# Editing a nanobody against an HTH iclR-type domain-containing protein

The target is an HTH iclR-type domain-containing protein from a Clostridiales bacterium.

Target sequence: MGDPISLTASQIRYLLTMKDLDHEGIGVRGIKVASALGFSRPSVHTMLNTFREMGLIRKDDYGIARFTDLGLEIVTRYSCYYQSLIRVLAAYFPPDEHLQAAVYAFMAEIPENRLKALACGYQKAAQRPN

Starting nanobody, numbered sequentially along the chain: EVQLVESGGGLVQPGGSLRLSCAASGYSVSDYYMGWYRQAPGKGREFVAAISQVGRTFYADSVKGRFTISRDNSKNTVYLQMNSLRAEDTAVYYCAAIDVDSLLKKYWGQGTQVTVSS

Backbone model:
């Protein structure tokens, strides 16, 4: 299943945010995405339409965006790359929005087959929720 | 759930020192990036200092050389040693646990007041 979809830093930021907001796969409304990112609703609407055209999401009659199977597969992989990169980089740089943006830019510039060298499962052992 | 309780705030004269403490429960402080933020009246909350899971420290330029963040894993506590205090350091100081894996989601304490006044 190696779909060669190329993502921009902005698209990665949107998709990861949507994944974070999407509880149990019930979907996410554009207004929630806009609030989380601090973007205008027209800008979010435009990006969601782009994701729909790319086959990454579908929207129902009530405006709820859900990942397609393809979209979920891609965003899950990119979430793992993000977690691997941010943990390494945060050892050297303050964990703020600038570092986060740099991680998105890094993931956008490096071809995904090279990003796959990041070992996502390696870093989960340190977290223990109450 | 993560719970953070700050203490050690108070009134101090310019040039004085205070040590803030942040006791964590629900999680080990070594599992999170821990930080201190502050909010002066009428202003937004600003970054002060952070300590990473591996013990590396970061500081805002305005406090570098005067403040020191540290961690004591045996007490599950993070500290902020504040020296050479100035009037502009007056603020409510908040401890935060930062989940870098979850897009920098922050868990906040209730805050402790620091007032630097003659």
């Amino acid at each position: 299943m190696g779909d060669p979809i190329s993502l921009t830093a902005s698209q990665i930021r949107y998709l990861l945010t949507m994944k974070d907001l999407d509880h149990e796969g019930i979907g996410v409304r554009g207004i929630k995405v806009a609030s989380a990112l601090g973007f205008s609703r027209p800008s979010v609407h435009t990006m969601l339409n782009t994701f729909r055209e790319m086959g990454l999401i579908r929207k129902d009659d009530y405006g709820i965006a859900r990942f397609t199977d393809l979209g979920l597969e891609i965003v899950t992989r990119y979430s793992c790359y993000y977690q691997s990169l941010i943990r390494v980089l945060a050892a050297y740089f303050p964990p703020d929005e600038h570092l986060q943006a740099a991680v998105y830019a890094f993931m956008a510039e490096i071809p995904e087959n090279r990003l796959k060298a990041l070992a996502c499962g390696y870093q989960k052992a340190a977290q223990r929720p109450n | 759930e993560v719970q953070l309780v700050e203490s050690g705030g108070g009134l101090v004269q310019p040039g004085g020192s205070l040590r803030l403490s942040c006791a964590a429960s629900g999680y080990s402080v070594s599992d999170y990036y821990m930080g201190w933020y502050r909010q002066a009246p009428g202003k937004g909350r600003e970054f002060v200092a952070a300590i990473s899971q591996v013990g590396r420290t970061f500081y805002a330029d305005s406090v570098k050389g005067r403040f020191t963040i540290s961690r004591d894993n045996s007490k599950n506590t993070v500290y902020l040693q504040m020296n050479s205090l100035r009037a502009e350091d007056t603020a409510v100081y908040y401890c935060a646990a930062i989940d870098v894996d979850s897009l920098l989601k922050k868990y906040w304490g209730q805050g402790t007041q620091v007032t630097v006044s003659s």

All structures and binding effects described here are computed predictions, not measurements.

## S102R

What happens when CDR3 gains an arginine through S102R? The edit is predicted to stabilize the complex. The serine has no lasting contact with the target, whereas the arginine lies against target D20 and forms a salt bridge with it. A long, positive side chain probably reaches an acid that serine cannot. This mutant becomes the parent, the best design so far and the basis for further edits.

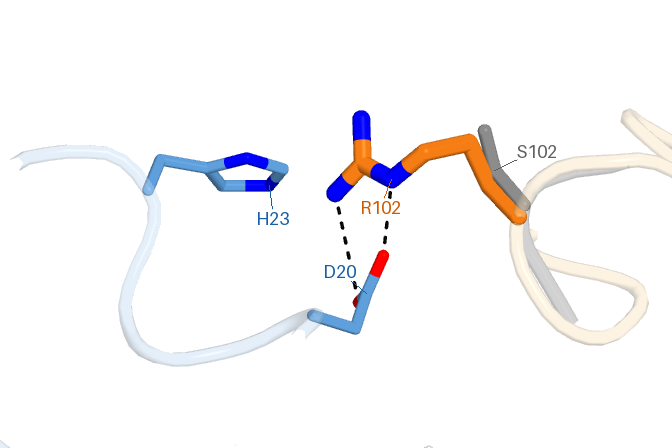
S102R beside target D20 and H23, with the old side chain in gray, the new one in orange and target residues in blue. Here and below, any dashes link polar atoms that lie close in one sampled model; the discussion ignores those that don't recur across predictions.

## Y33F

Does it matter if Y33F removes a hydroxyl from CDR1? Predicted stability is essentially unchanged. The tyrosine rests on target A90 and P95, and the phenylalanine on P94 and P95. Either ring seems to suit this nonpolar patch, and the parent keeps its tyrosine.

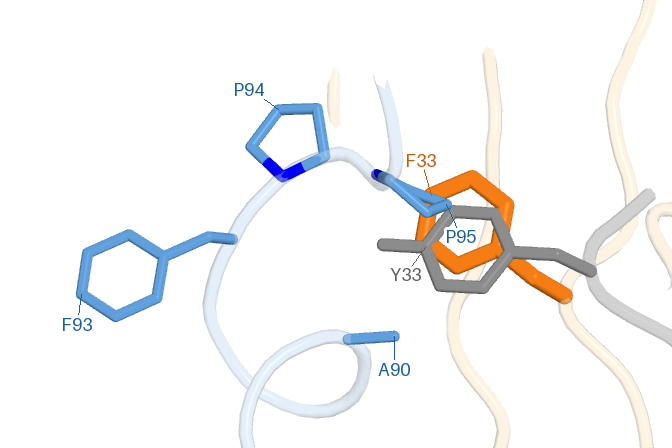
Y33F with target A90, F93, P94 and P95.

## Y33F, D101P, R102S and K105R

How does Y33F fare alongside D101P, R102S and K105R in CDR3? Together they are predicted to destabilize the complex severely, and no reliable binding arrangement emerges. In the parent, binder D101 hydrogen-bonds to the backbone of target Q83 and pairs with R87, while binder R102 pairs with target D20. Proline and serine can form neither salt bridge, and proline also restricts the loop. These are plausible causes, though the four edits cannot be separated. The parent stays.

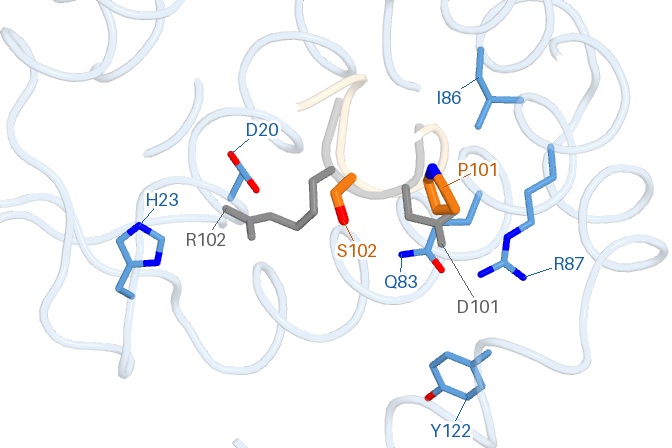
D101P and R102S with target D20, H23, Q83, I86, R87 and Y122.

## F58W

What does a larger ring do in CDR2, with F58W? The complex is predicted to be about as stable as before. Phenylalanine covers target Y92, F93 and P94, while tryptophan keeps only P94. Binder S52 gains a hydrogen bond to the backbone of target A91, which may offset the loss. The edit is not kept.

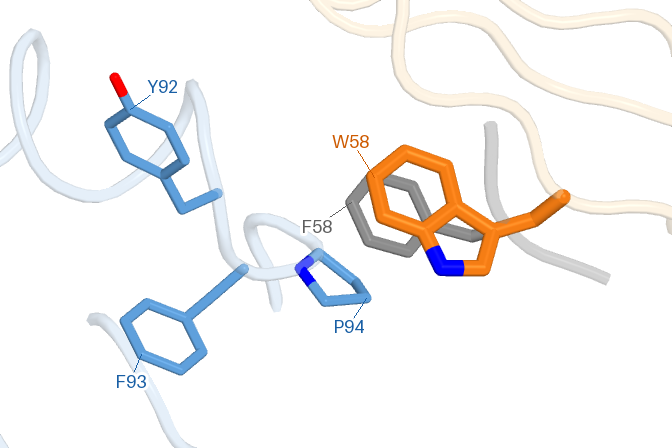
F58W with target Y92, F93 and P94.

## Y32F, Y33F, Q53M and K105R

What comes of combining Y32F and Y33F in CDR1, Q53M in CDR2 and K105R in CDR3? This mutant is predicted to stabilize the complex and becomes the parent. Binder positions 32, 53 and 105 previously had no persistent contacts. Now F32 leans on target K124, M53 grazes target R87 and A90, and R105 forms a salt bridge with target D20. Binder F33 again sits on the two prolines.

Target K124 also gains packing from binder Y27 and D31 and a salt bridge from binder D99. The broader interface may explain the gain, but no single edit can take the credit.

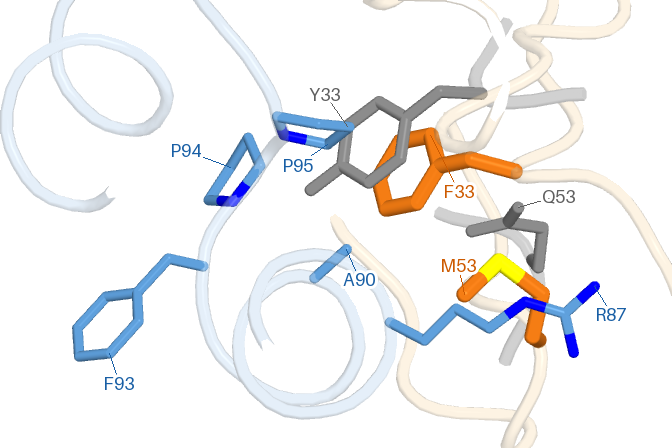
Y33F and Q53M with target R87, A90, F93, P94 and P95.

## Y27N

What if Y27N replaces a CDR1 ring with a small polar side chain? The prediction shows no appreciable change in stability. Asparagine gives up the tyrosine's contact with target K124, and binder D31, F32 and D99 lose theirs too. The contacts do not explain why this costs so little, though the result suggests they are dispensable in this parent, which is retained.

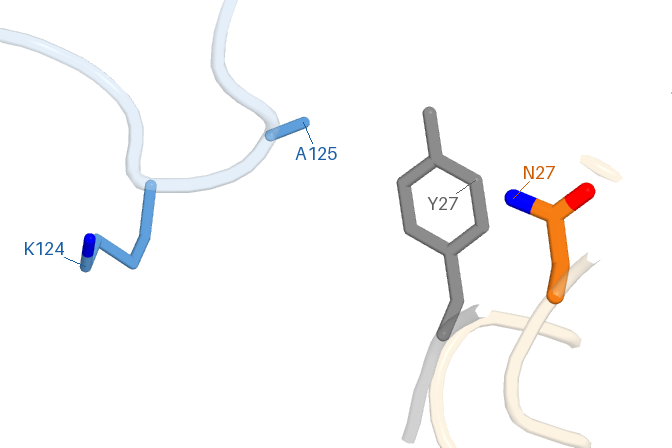
Y27N with target K124 and A125.

## F33D, V100A, D101L and R105P

How does the interface respond to F33D in CDR1 with V100A, D101L and R105P in CDR3? The set is predicted to destabilize the complex greatly, leaving no dependable model of it. An acid replaces the ring on target P94 and P95, and alanine shortens the valine that meets target I86, R87 and P95. The other two edits remove the charges that pair with target R87, K124 and D20. Any of these could contribute, and none is carried forward.

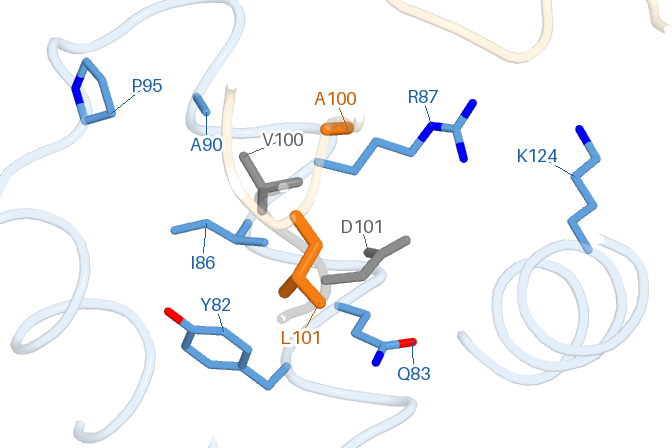
D101L and V100A with target Y82, Q83, I86, R87, A90, P95 and K124.

## V100F

What is the effect of more nonpolar bulk in CDR3, through V100F? A large destabilization is predicted, so the valine stays. Phenylalanine keeps the valine's contacts with target I86, R87 and P95 and even adds A90, but binder Y27, D31 and F32 come away from target K124. Similar losses were harmless with Y27N, so the contacts alone do not account for the result. The ring may simply be too large to sit comfortably here.

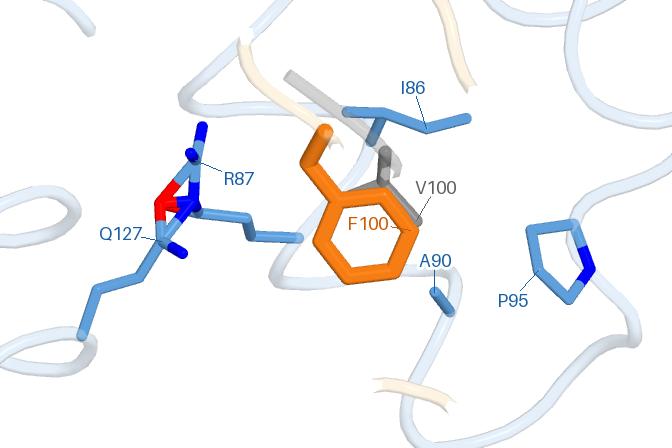
V100F with target I86, R87, A90, P95 and Q127.

## F33W, D99S, L103N and L104F

Where does F33W in CDR1 lead when joined by D99S, L103N and L104F in CDR3? The mutant is predicted to destabilize the complex sharply, and its placement on the target is uncertain. In the parent, binder L103 nestles against target L16, T17, D20 and Y82, and binder L104 against target P95, D96 and Q100. The edits make the first leucine polar, enlarge the second, widen the ring at 33 and remove the acid paired with target K124. Their separate effects are unknown, and the parent stands.

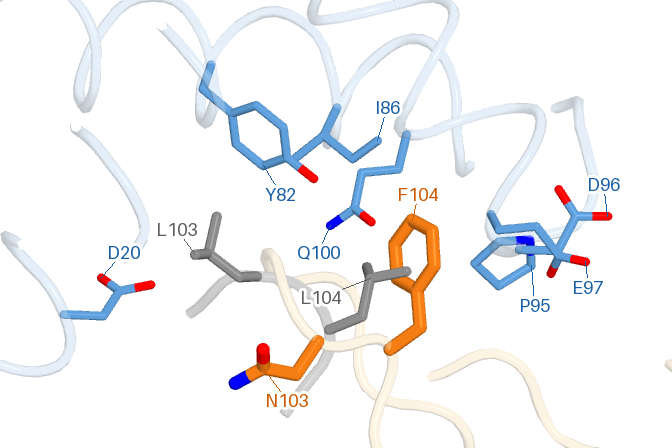
L104F and L103N with target D20, Y82, I86, P95, D96, E97 and Q100.

## L103H

What does L103H do by itself? This one edit is predicted to destabilize the complex heavily, again with no trustworthy binding arrangement. Besides packing against target L16, T17, D20 and Y82, the parent's leucine makes a backbone hydrogen bond with target Q100. A flat, polar histidine probably matches neither the shape nor the oily character of the site around L16 and Y82. Leucine is retained.

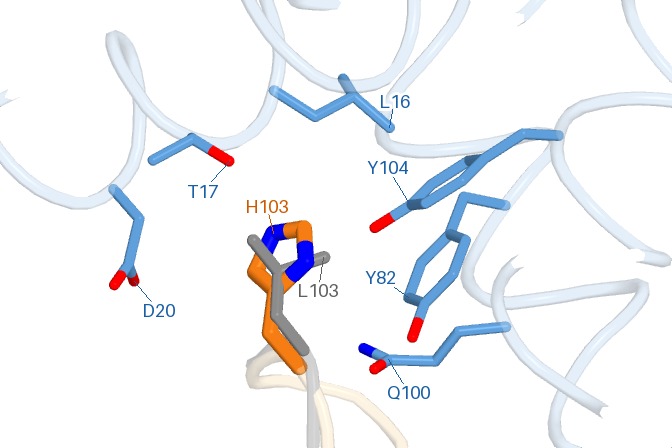
L103H with target L16, T17, D20, Y82, Q100 and Y104.

## F32D

How does trading a CDR1 ring for an acid, F32D, turn out? It is predicted to stabilize the complex, and this mutant is the new parent. Phenylalanine only rests against target K124, while aspartate forms salt bridges with both K124 and R87. A negative charge between two positive ones is the likely advantage. Nearby packing also adjusts, with binder F33 and S52 meeting target A90 and binder A50 reaching target P95.

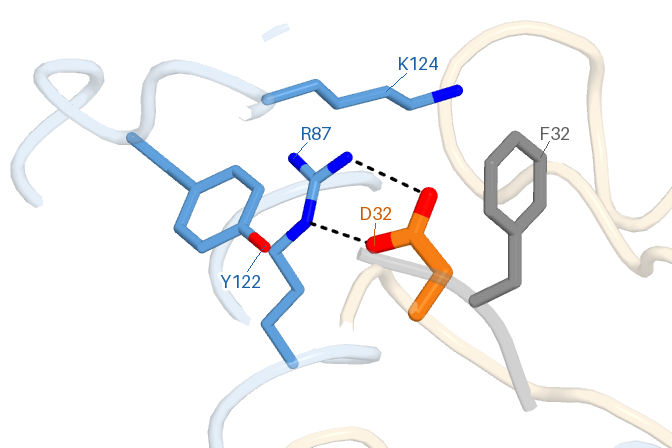
F32D with target R87, Y122 and K124.

## R102S

With binder R105 also facing target D20, what is the effect of R102S? Returning to serine is predicted to destabilize the complex substantially. The arginine packs against D20 and pairs with its charge, whereas serine only brushes it. This agrees with the earlier S102R result and suggests that R105 cannot stand in for R102, which stays.

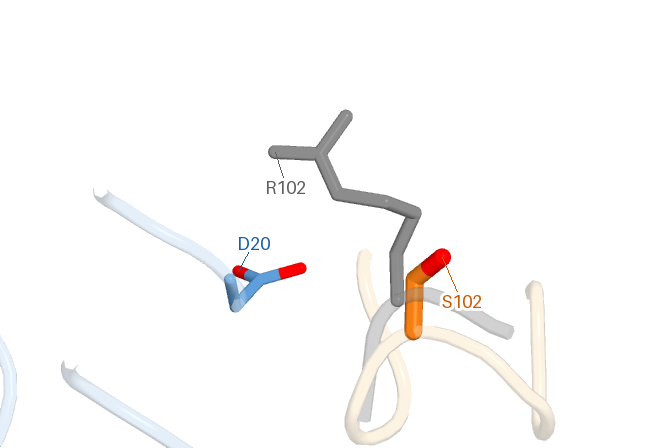
R102S with target D20.

## Y27F, M53V, F58Y and L103M

What follows from Y27F, M53V, F58Y and L103M, four fairly conservative edits across all three CDRs? They are predicted to destabilize the complex markedly and are not kept. The nanobody shifts on the target. Binder F27 reaches target R128, and position 53 moves from target R87 to A91. Binder Y58 hydrogen-bonds to the backbone of target Y92 but retains packing only with P94, while binder M103 keeps the leucine's contacts with target L16 and Y82 and adds D20.

Meanwhile, binder D31 loses the hydrogen bonds it makes in the parent to target Y122 and the A125 backbone, along with its packing on K124. The shift may cost more than the new contacts return, but it cannot be traced to one edit.

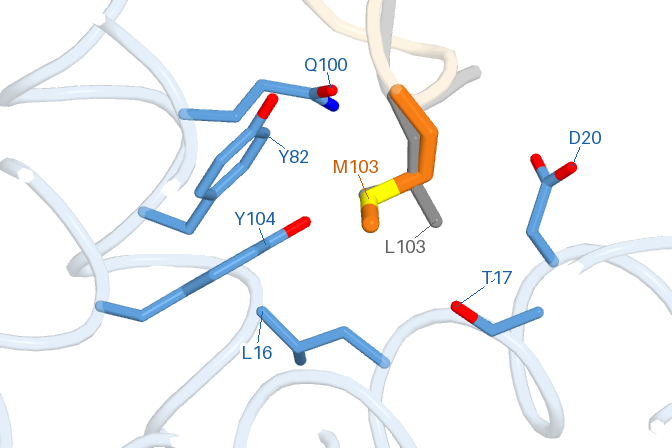
L103M with target L16, T17, D20, Y82, Q100 and Y104.

## D99E

Does one extra methylene in CDR3, from D99E, make a difference? The edit is predicted to destabilize the complex strongly. Aspartate forms a salt bridge with target K124, but glutamate finds no stable partner, and binder D31 again loses its hold on target Y122, K124 and A125. Since the same bridge disappeared harmlessly with Y27N in an earlier parent, the wider disturbance may matter more than the bridge alone. The parent keeps D99.

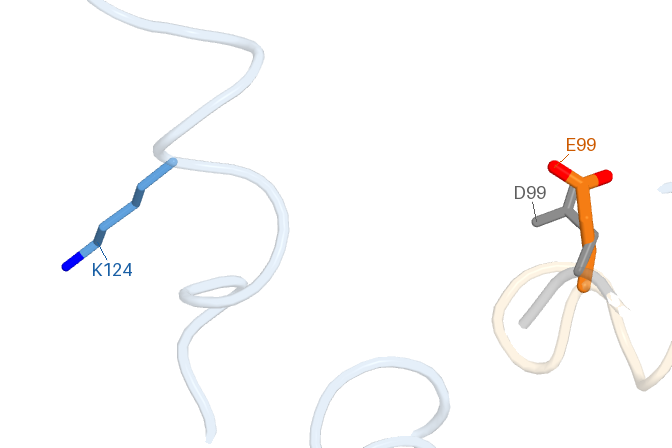
D99E with target K124.

## L104Y

What changes when L104Y puts an aromatic ring in CDR3? It is predicted to destabilize the complex, though less than D99E does. Tyrosine touches the same target residues as leucine, namely I86, P95 and Q100. Some contacts appear elsewhere, but binder D31 once more parts from target Y122, K124 and A125. The larger side chain may nudge the nanobody out of position, and the edit is dropped.

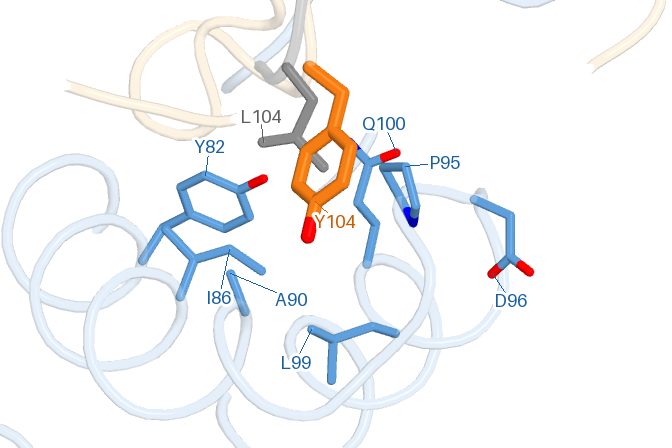
Binder L104Y with target Y82, I86, A90, P95, D96, L99 and Q100.

## What this target wants from a binder

The best design carries Y32D, Y33F, Q53M, S102R and K105R. It is predicted to form a far more stable complex than the starting nanobody, with a confidently modelled interface.

Final sequence: EVQLVESGGGLVQPGGSLRLSCAASGYSVSDDFMGWYRQAPGKGREFVAAISMVGRTFYADSVKGRFTISRDNSKNTVYLQMNSLRAEDTAVYYCAAIDVDRLLRKYWGQGTQVTVSS

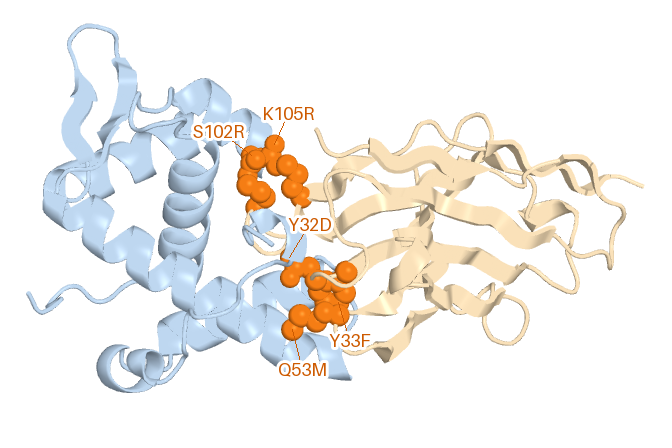
The whole final complex, with the target in pale blue, the binder in pale orange and side chains that differ from the start as orange spheres.

The predictions favor complementary charge at two sites. Target D20 wants arginine at binder position 102, accompanied by R105, whose own contribution is not isolated. Target R87 and K124 want acids, supplied by binder D32, D99 and D101, with aspartate preferred to glutamate at 99. Beside them, binder D31 hydrogen-bonds to target Y122 and the A125 backbone, contacts that vanish in several mutants predicted to be less stable.

For packing, the predictions favor modest aliphatic side chains in CDR3: V100 against target I86 and R87, L103 against target L16 and Y82, and L104 against target I86, P95 and Q100. Aromatic rings at binder 33 and 58 cover the target stretch from A90 to P95. These are more forgiving, accepting tyrosine or phenylalanine at 33 and phenylalanine or tryptophan at 58.

The predictions argue against rings in place of the three CDR3 aliphatic residues, against losing R102, and against changing several contacting CDR3 residues at once.